Q: The target is the copper chaperone CopZ: MIGIFKTNIRSHQEKQAMIQAITSSFTVASCHVDLDDCDRVLRIGDLQVAENIIIDFVQKQGFLCEVLE

The starting nanobody, numbered sequentially along its chain, is: QVQLVESGGGLVQAGGSLRLSCAASRRISKYWAMAWFRQAPGKEREFVAKIISAFGIITYGDSVKGRFTISRDNAEYLVYLQMDSLKPEDTAVYYCAANRRYRASDSAEEYKYWGQGTQVTVSS

A: All structures and changes in binding here are computed predictions, not laboratory measurements.

Q: What does the nanobody mutation R101→S do in CDR3?

A: Predicted binding is essentially unchanged, so the starting design remains the current lead. Arginine rests against target E69 and forms a backbone hydrogen bond with it. Serine keeps the contact without the bond, suggesting that neither the bond nor the charge matters much here.

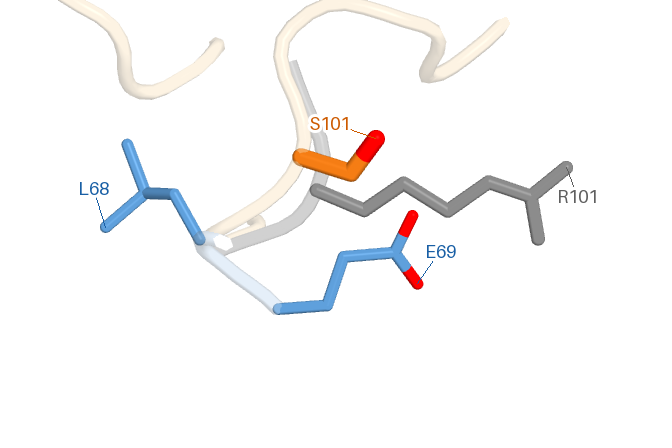
R101→S beside target L68 and E69, with the old side chain gray, the new one orange and target residues blue. Each close-up shows one of several predicted models, with close polar atoms joined by dashes; the text counts only contacts that most of the models share.

Q: What about Y31→R in CDR1?

A: It underperforms in silico and is dropped. Tyrosine lies against target I4, D34, D37, V41 and L68 and hydrogen-bonds to D34. With arginine, no reliable binding pose emerges. A positive charge might seem to suit the aspartates, but a flexible chain probably cannot replace a flat ring against the hydrophobic residues.

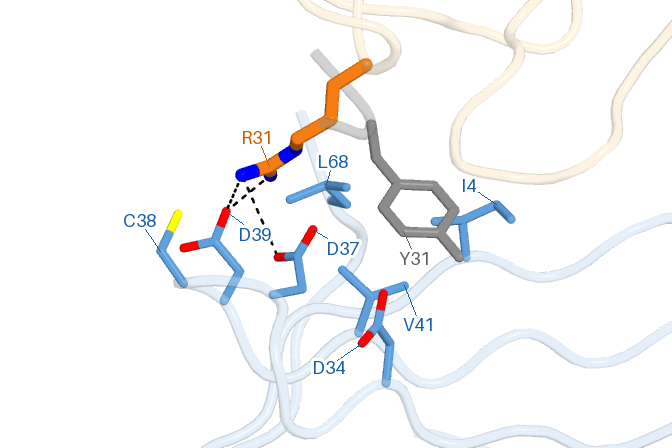
Y31→R near target I4, D34, D37, V41 and L68.

Q: And F55→L in CDR2, with R101→S and Y102→W?

A: Computed binding goes up, and this variant becomes the current lead. W102 reaches target I2 as well as I4, where tyrosine meets only I4, plausibly covering more hydrophobic surface. L55 only grazes target I2, I4 and R43, whereas phenylalanine sits against I4. S101 still touches target E69, and nanobody Y31 trades target L68 for R43. R101→S is neutral alone, which points toward the other mutations without separating them.

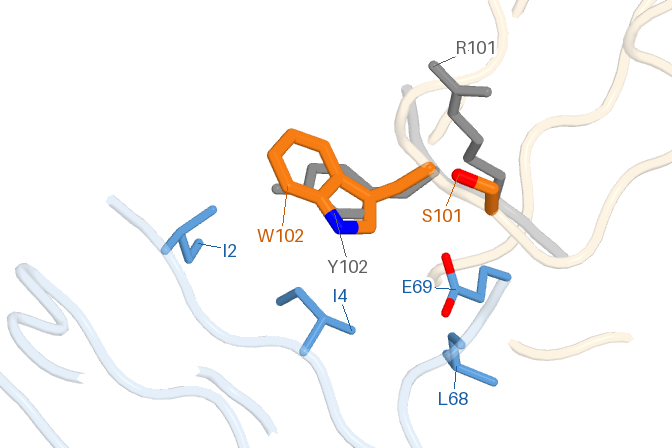
Y102→W and R101→S near target I2, I4, L68 and E69.

Q: How do R27→L, Y31→W and R100→K fare?

A: They bring a large predicted loss and are discarded. In the lead, R27 hydrogen-bonds to the target's D36 backbone, Y31 bonds to target D34, and R100 forms a salt bridge with target E66. The variant cannot be placed with confidence. Leucine has no side-chain hydrogen-bond donor and tryptophan may be too bulky, but the cause is not isolated.

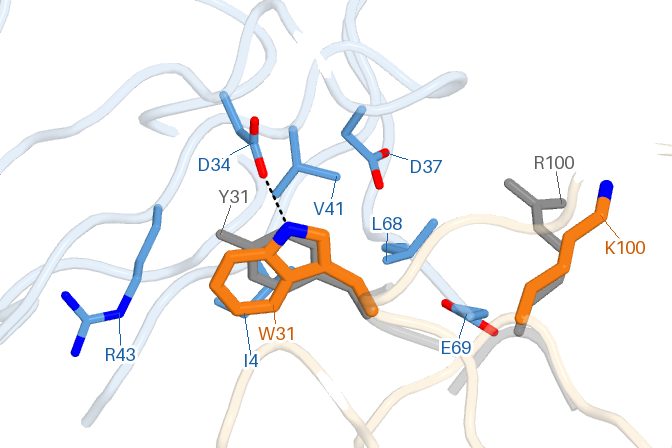
Y31→W and R100→K near target I4, D34, V41, L68 and E69.

Q: What happens with K30→L, R100→G and A108→P?

A: The variant is superior by the score and becomes the current lead. L30 keeps the backbone hydrogen bond to target D37, which needs no particular side chain. G100 gives up the salt bridge to target E66 but escapes the like charge of target K6. Position 108 has no steady contact either way.

Nanobody Y31 and W32 now meet target L68, and framework E76 meets target C38, while W32 loses its bond to target D39 and S101 loosens from E69. Removing the arginine may let the loops settle differently.

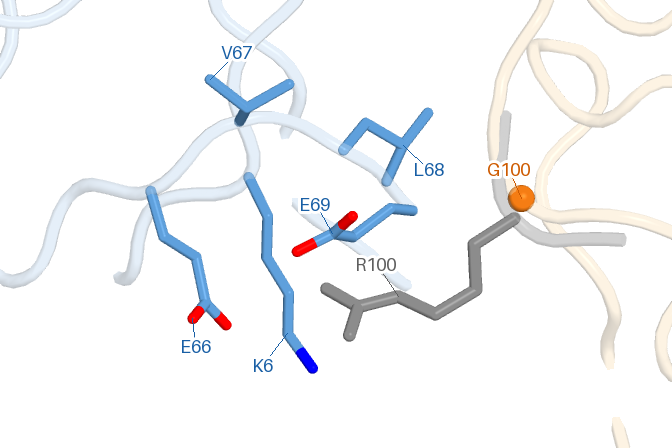
R100→G near target K6, E66, L68 and E69.

Q: What comes of Y31→H, G100→R and W102→Y?

A: Predicted binding is sharply reduced, so the lead stands. No dependable pose is found. Smaller rings replace Y31, on the target patch around V41, and W102, on target I2 and I4, while arginine returns where glycine only skims target L68 and E69. Lost hydrophobic coverage could contribute.

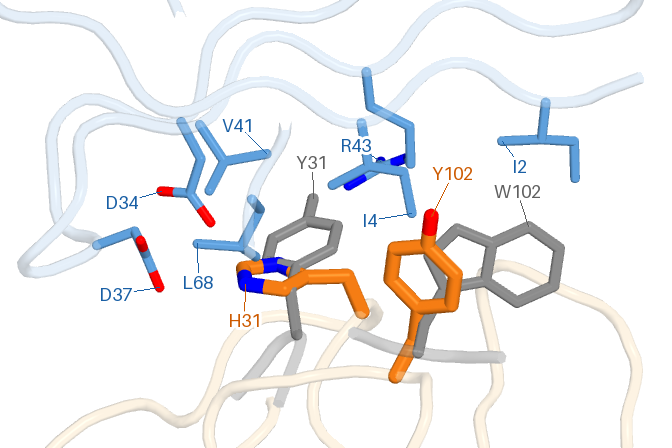
Y31→H and W102→Y near target I2, I4, D34 and V41.

Q: And E110→S alone, in CDR3?

A: It outperforms the current lead in silico and replaces it. Neither residue touches the target steadily, so contacts do not explain the gain. Removing a negative charge might help against this acidic surface, or the loop's shape might shift.

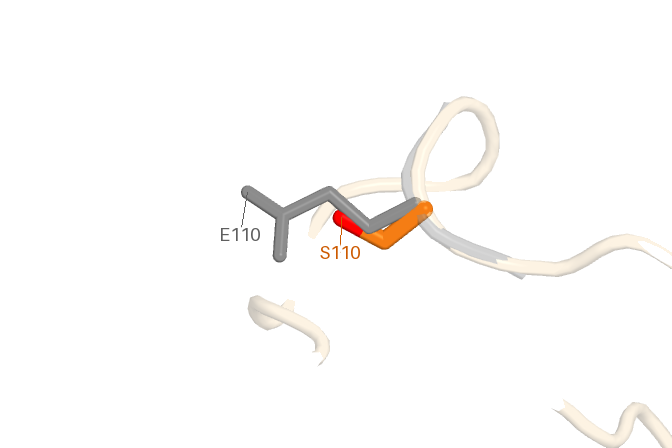
E110→S, with no target residue close enough to be drawn.

Q: How about Y31→F, G100→V and W102→M?

A: Computed binding drops steeply, and none is kept. The variant's placement is uncertain. Phenylalanine lacks the hydroxyl that tyrosine can offer target D34, valine adds bulk near target L68 and E69, and methionine removes the broad ring from target I4. Any of these could matter.

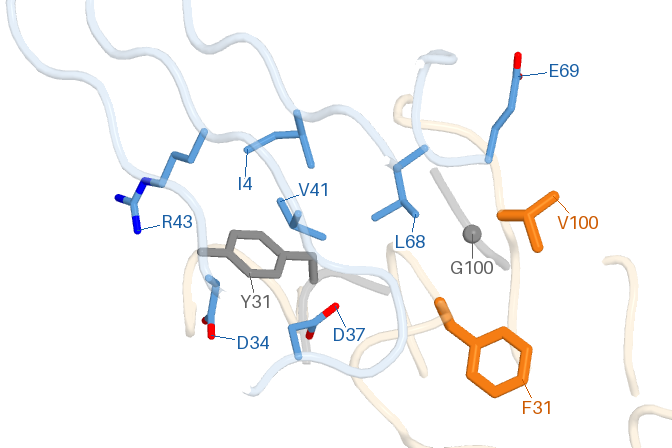
Y31→F and G100→V overlaid on the lead's pose, near target D34, V41, L68 and E69.

Q: What does S29→N do in CDR1?

A: This variant is far inferior by the score and is set aside. Serine hydrogen-bonds to target D37 and nestles against D39, while asparagine yields no trustworthy pose. Both can donate hydrogen bonds, so the size and reach of the side chain probably matter beside this acidic loop.

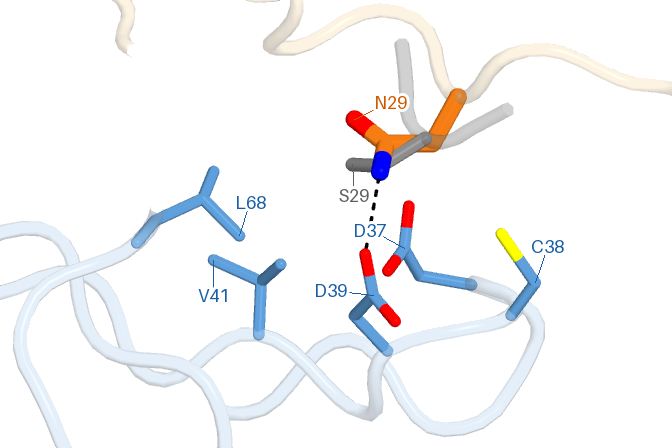
S29→N near target D37, C38 and D39.

Q: What about R27→Y, A54→D and S101→K?

A: The result is a large predicted loss, leaving the lead in place. In the lead, R27 engages target D36 and C38, A54 makes a backbone hydrogen bond to target R43, and S101 brushes target L68 and E69. The variant has no clear pose. Taking a positive charge away from the acidic loop is one possible cause.

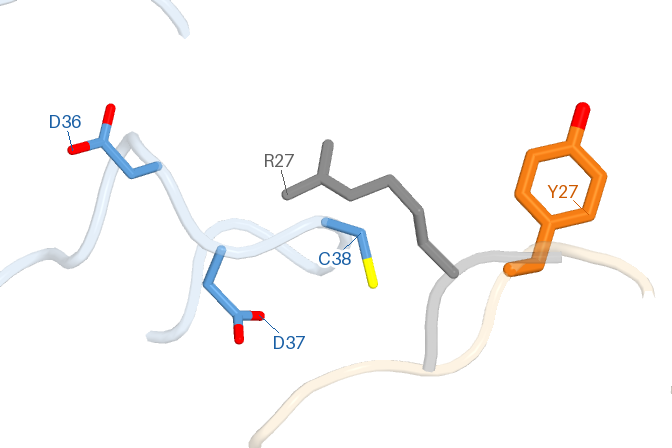
R27→Y overlaid on the lead's pose, near target D36, D37 and C38.

Q: And G100→R, S101→R and A104→S?

A: The variant underperforms badly in silico and is dropped. Where glycine and serine make only glancing contact, both arginines lie against target E69, and R100 regains its salt bridge to target E66. However, nanobody W32 loses target L68. Position 104 has no steady contact before or after. The arginines may disturb neighboring packing, and an added salt bridge is no guarantee of a predicted gain.

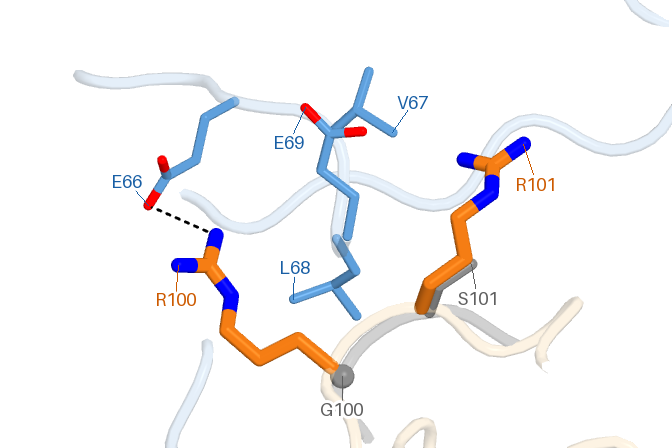
G100→R and S101→R near target E66, L68 and E69.

Q: How do R27→K, S29→A and L55→F turn out?

A: Predicted binding is greatly reduced, and the lead is retained. No convincing pose forms. Lysine keeps the charge near target D36 but changes the bonding geometry, alanine cannot make serine's bond to target D37, and phenylalanine enlarges the residue against target R43. Their effects cannot be separated.

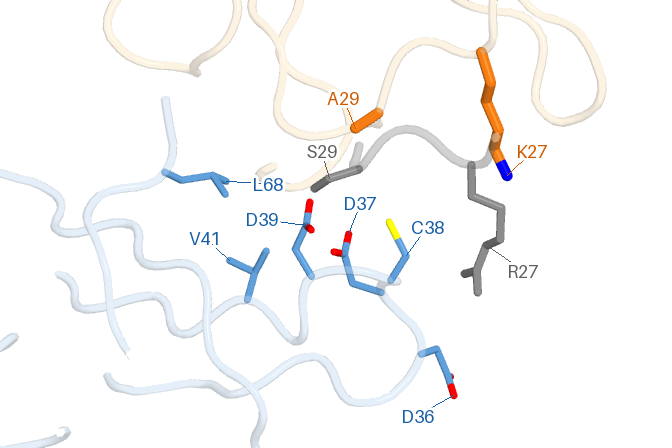
S29→A and R27→K near target D36, D37, C38 and D39.

Q: What about Y31→N alone?

A: Computed binding falls a long way, so tyrosine stays. Its ring spans target I4, D34, D37, V41, R43 and L68, whereas the asparagine variant has no reliable placement. Together with the arginine result, this suggests that polar groups cannot substitute for the ring's broad surface.

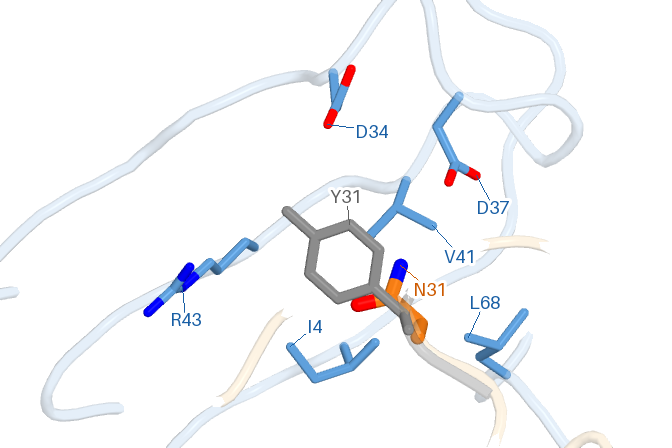
Y31→N overlaid on the lead's pose, near target I4, D34, V41 and L68.

Q: And S29→A, L55→I and R103→K?

A: The variant is much inferior by the score and is discarded. Its pose is unresolved. It alters L55, against target R43, and R103, which only grazes target M1 and E51. Those swaps are conservative, so losing serine's bond to target D37 is a reasonable suspect, though unproven.

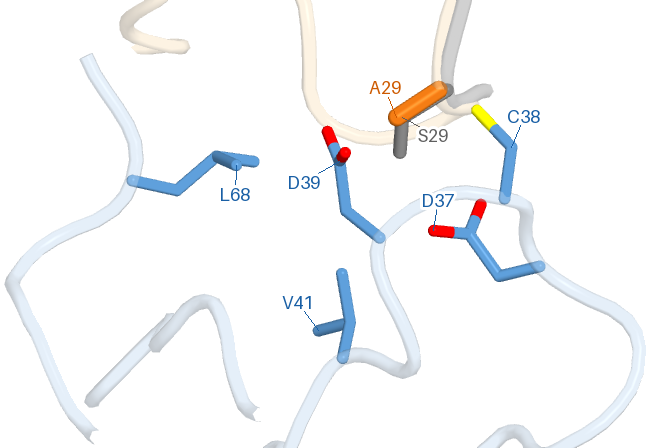
S29→A overlaid on the lead's pose, near target D37, C38 and D39.

Q: What happens with W32→R, S105→T and D106→N?

A: Predicted binding is improved, giving a new current lead. Tryptophan at 32 touches only target L68. Arginine keeps that contact, adds a salt bridge to target D39 and hydrogen-bonds to the target's E69 backbone. Its long chain seems suited to lying along leucine while its charged tip reaches oxygen atoms. Positions 105 and 106 have no steady contacts, but removing aspartate's charge may also contribute.

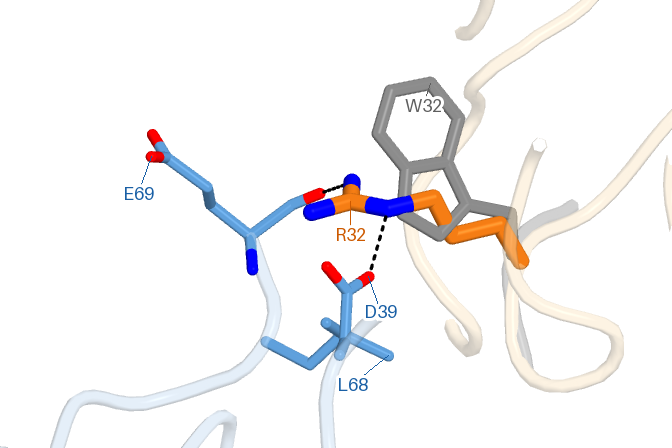
W32→R near target D39, L68 and E69.

Q: How about Y31→H, R32→Y and W102→Y?

A: They underperform heavily in silico, and the lead holds. The variant cannot be positioned reliably. Tyrosine at 32 cannot form the salt bridge to target D39, and the smaller rings at 31 and 102 offer less surface to target I4 and its neighbors, so several contacts may suffer together.

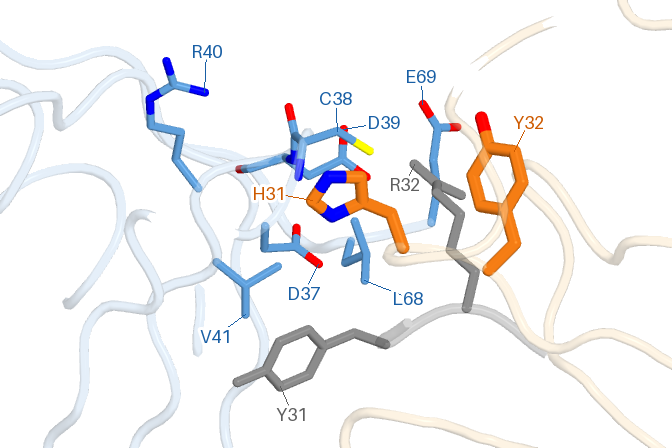
Y31→H and R32→Y overlaid on the lead's pose, near target D37, D39, V41 and L68.

Q: And R32→N, W102→N and R103→V?

A: Computed binding goes down sharply, and none is carried forward. In the lead, R32 and R103 form salt bridges with target D39 and E51, and W102 covers target I2 and I4. The variant removes both charges and the ring, which probably explains why no credible pose appears.

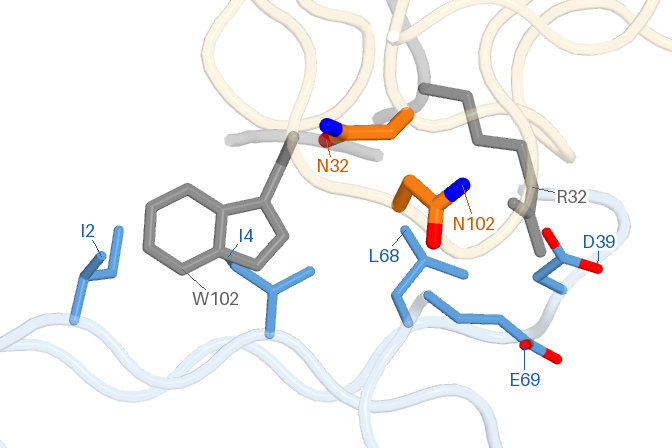
W102→N and R32→N overlaid on the lead's pose, near target I2, I4, D39 and E69.

Q: What do I28→T, Y31→F and L55→N do?

A: They give a large predicted loss and are dropped. The pose is again uncertain. Phenylalanine cannot make tyrosine's hydrogen bond to target D34, while polar residues replace I28, lightly touching target C38, and L55, against target R43. The hydroxyl may matter, but its removal from the ring is never tested alone.

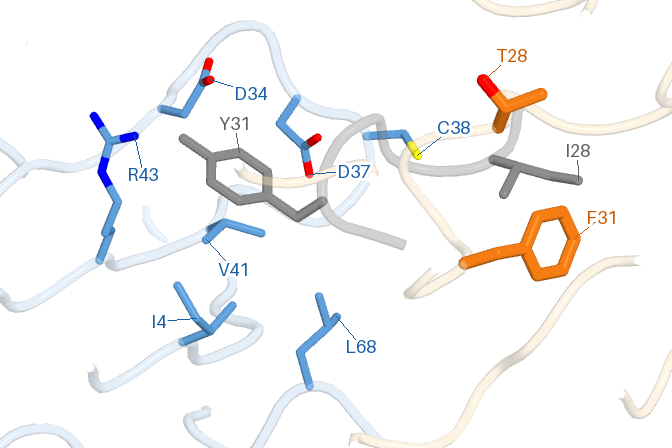
Y31→F and I28→T overlaid on the lead's pose, near target D34, C38, V41 and R43.

Q: Which design is best overall?

A: The variant that introduces W32→R, S105→T and D106→N, which also carries K30→L, F55→L, R100→G, R101→S, Y102→W, A108→P and E110→S. Its predicted binding is far better than the starting design's, with moderate confidence in the interface.

Its sequence is: QVQLVESGGGLVQAGGSLRLSCAASRRISLYRAMAWFRQAPGKEREFVAKIISALGIITYGDSVKGRFTISRDNAEYLVYLQMDSLKPEDTAVYYCAANGSWRATNSPESYKYWGQGTQVTVSS

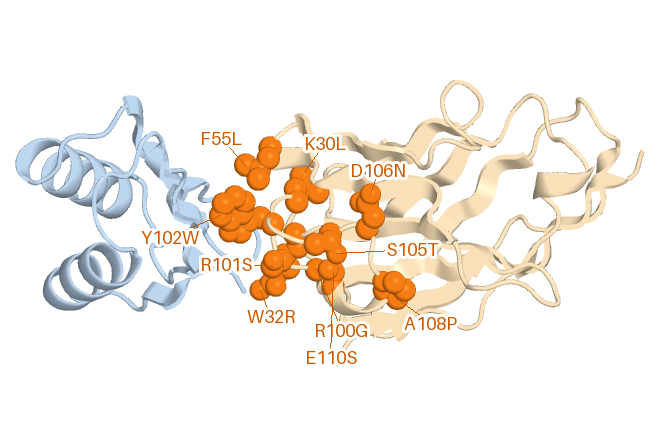
The final complex, with the target pale blue, the nanobody pale orange and side chains that differ from the start as orange spheres.

Q: What does this target want from a binder?

A: The predictions favor a CDR1 that fits the target's acidic loop and the hydrophobic patch beside it. That means tyrosine at 31 against target I4, V41 and D34, a small hydroxyl at 29 for target D37, and arginines at 27 and 32 for the target's D36 backbone and D39. Around these, they favor tryptophan at 102 over target I2 and I4, leucine at 55 against target R43, arginine at 103 for target E51, small residues at 100 and 101, and fewer acidic residues in CDR3.

The evidence is most direct at 29, 31 and 110, where single mutations change the outcome, and the other preferences rest on combinations. The predictions argue against replacing Y31, changing S29 or returning arginines to both 100 and 101.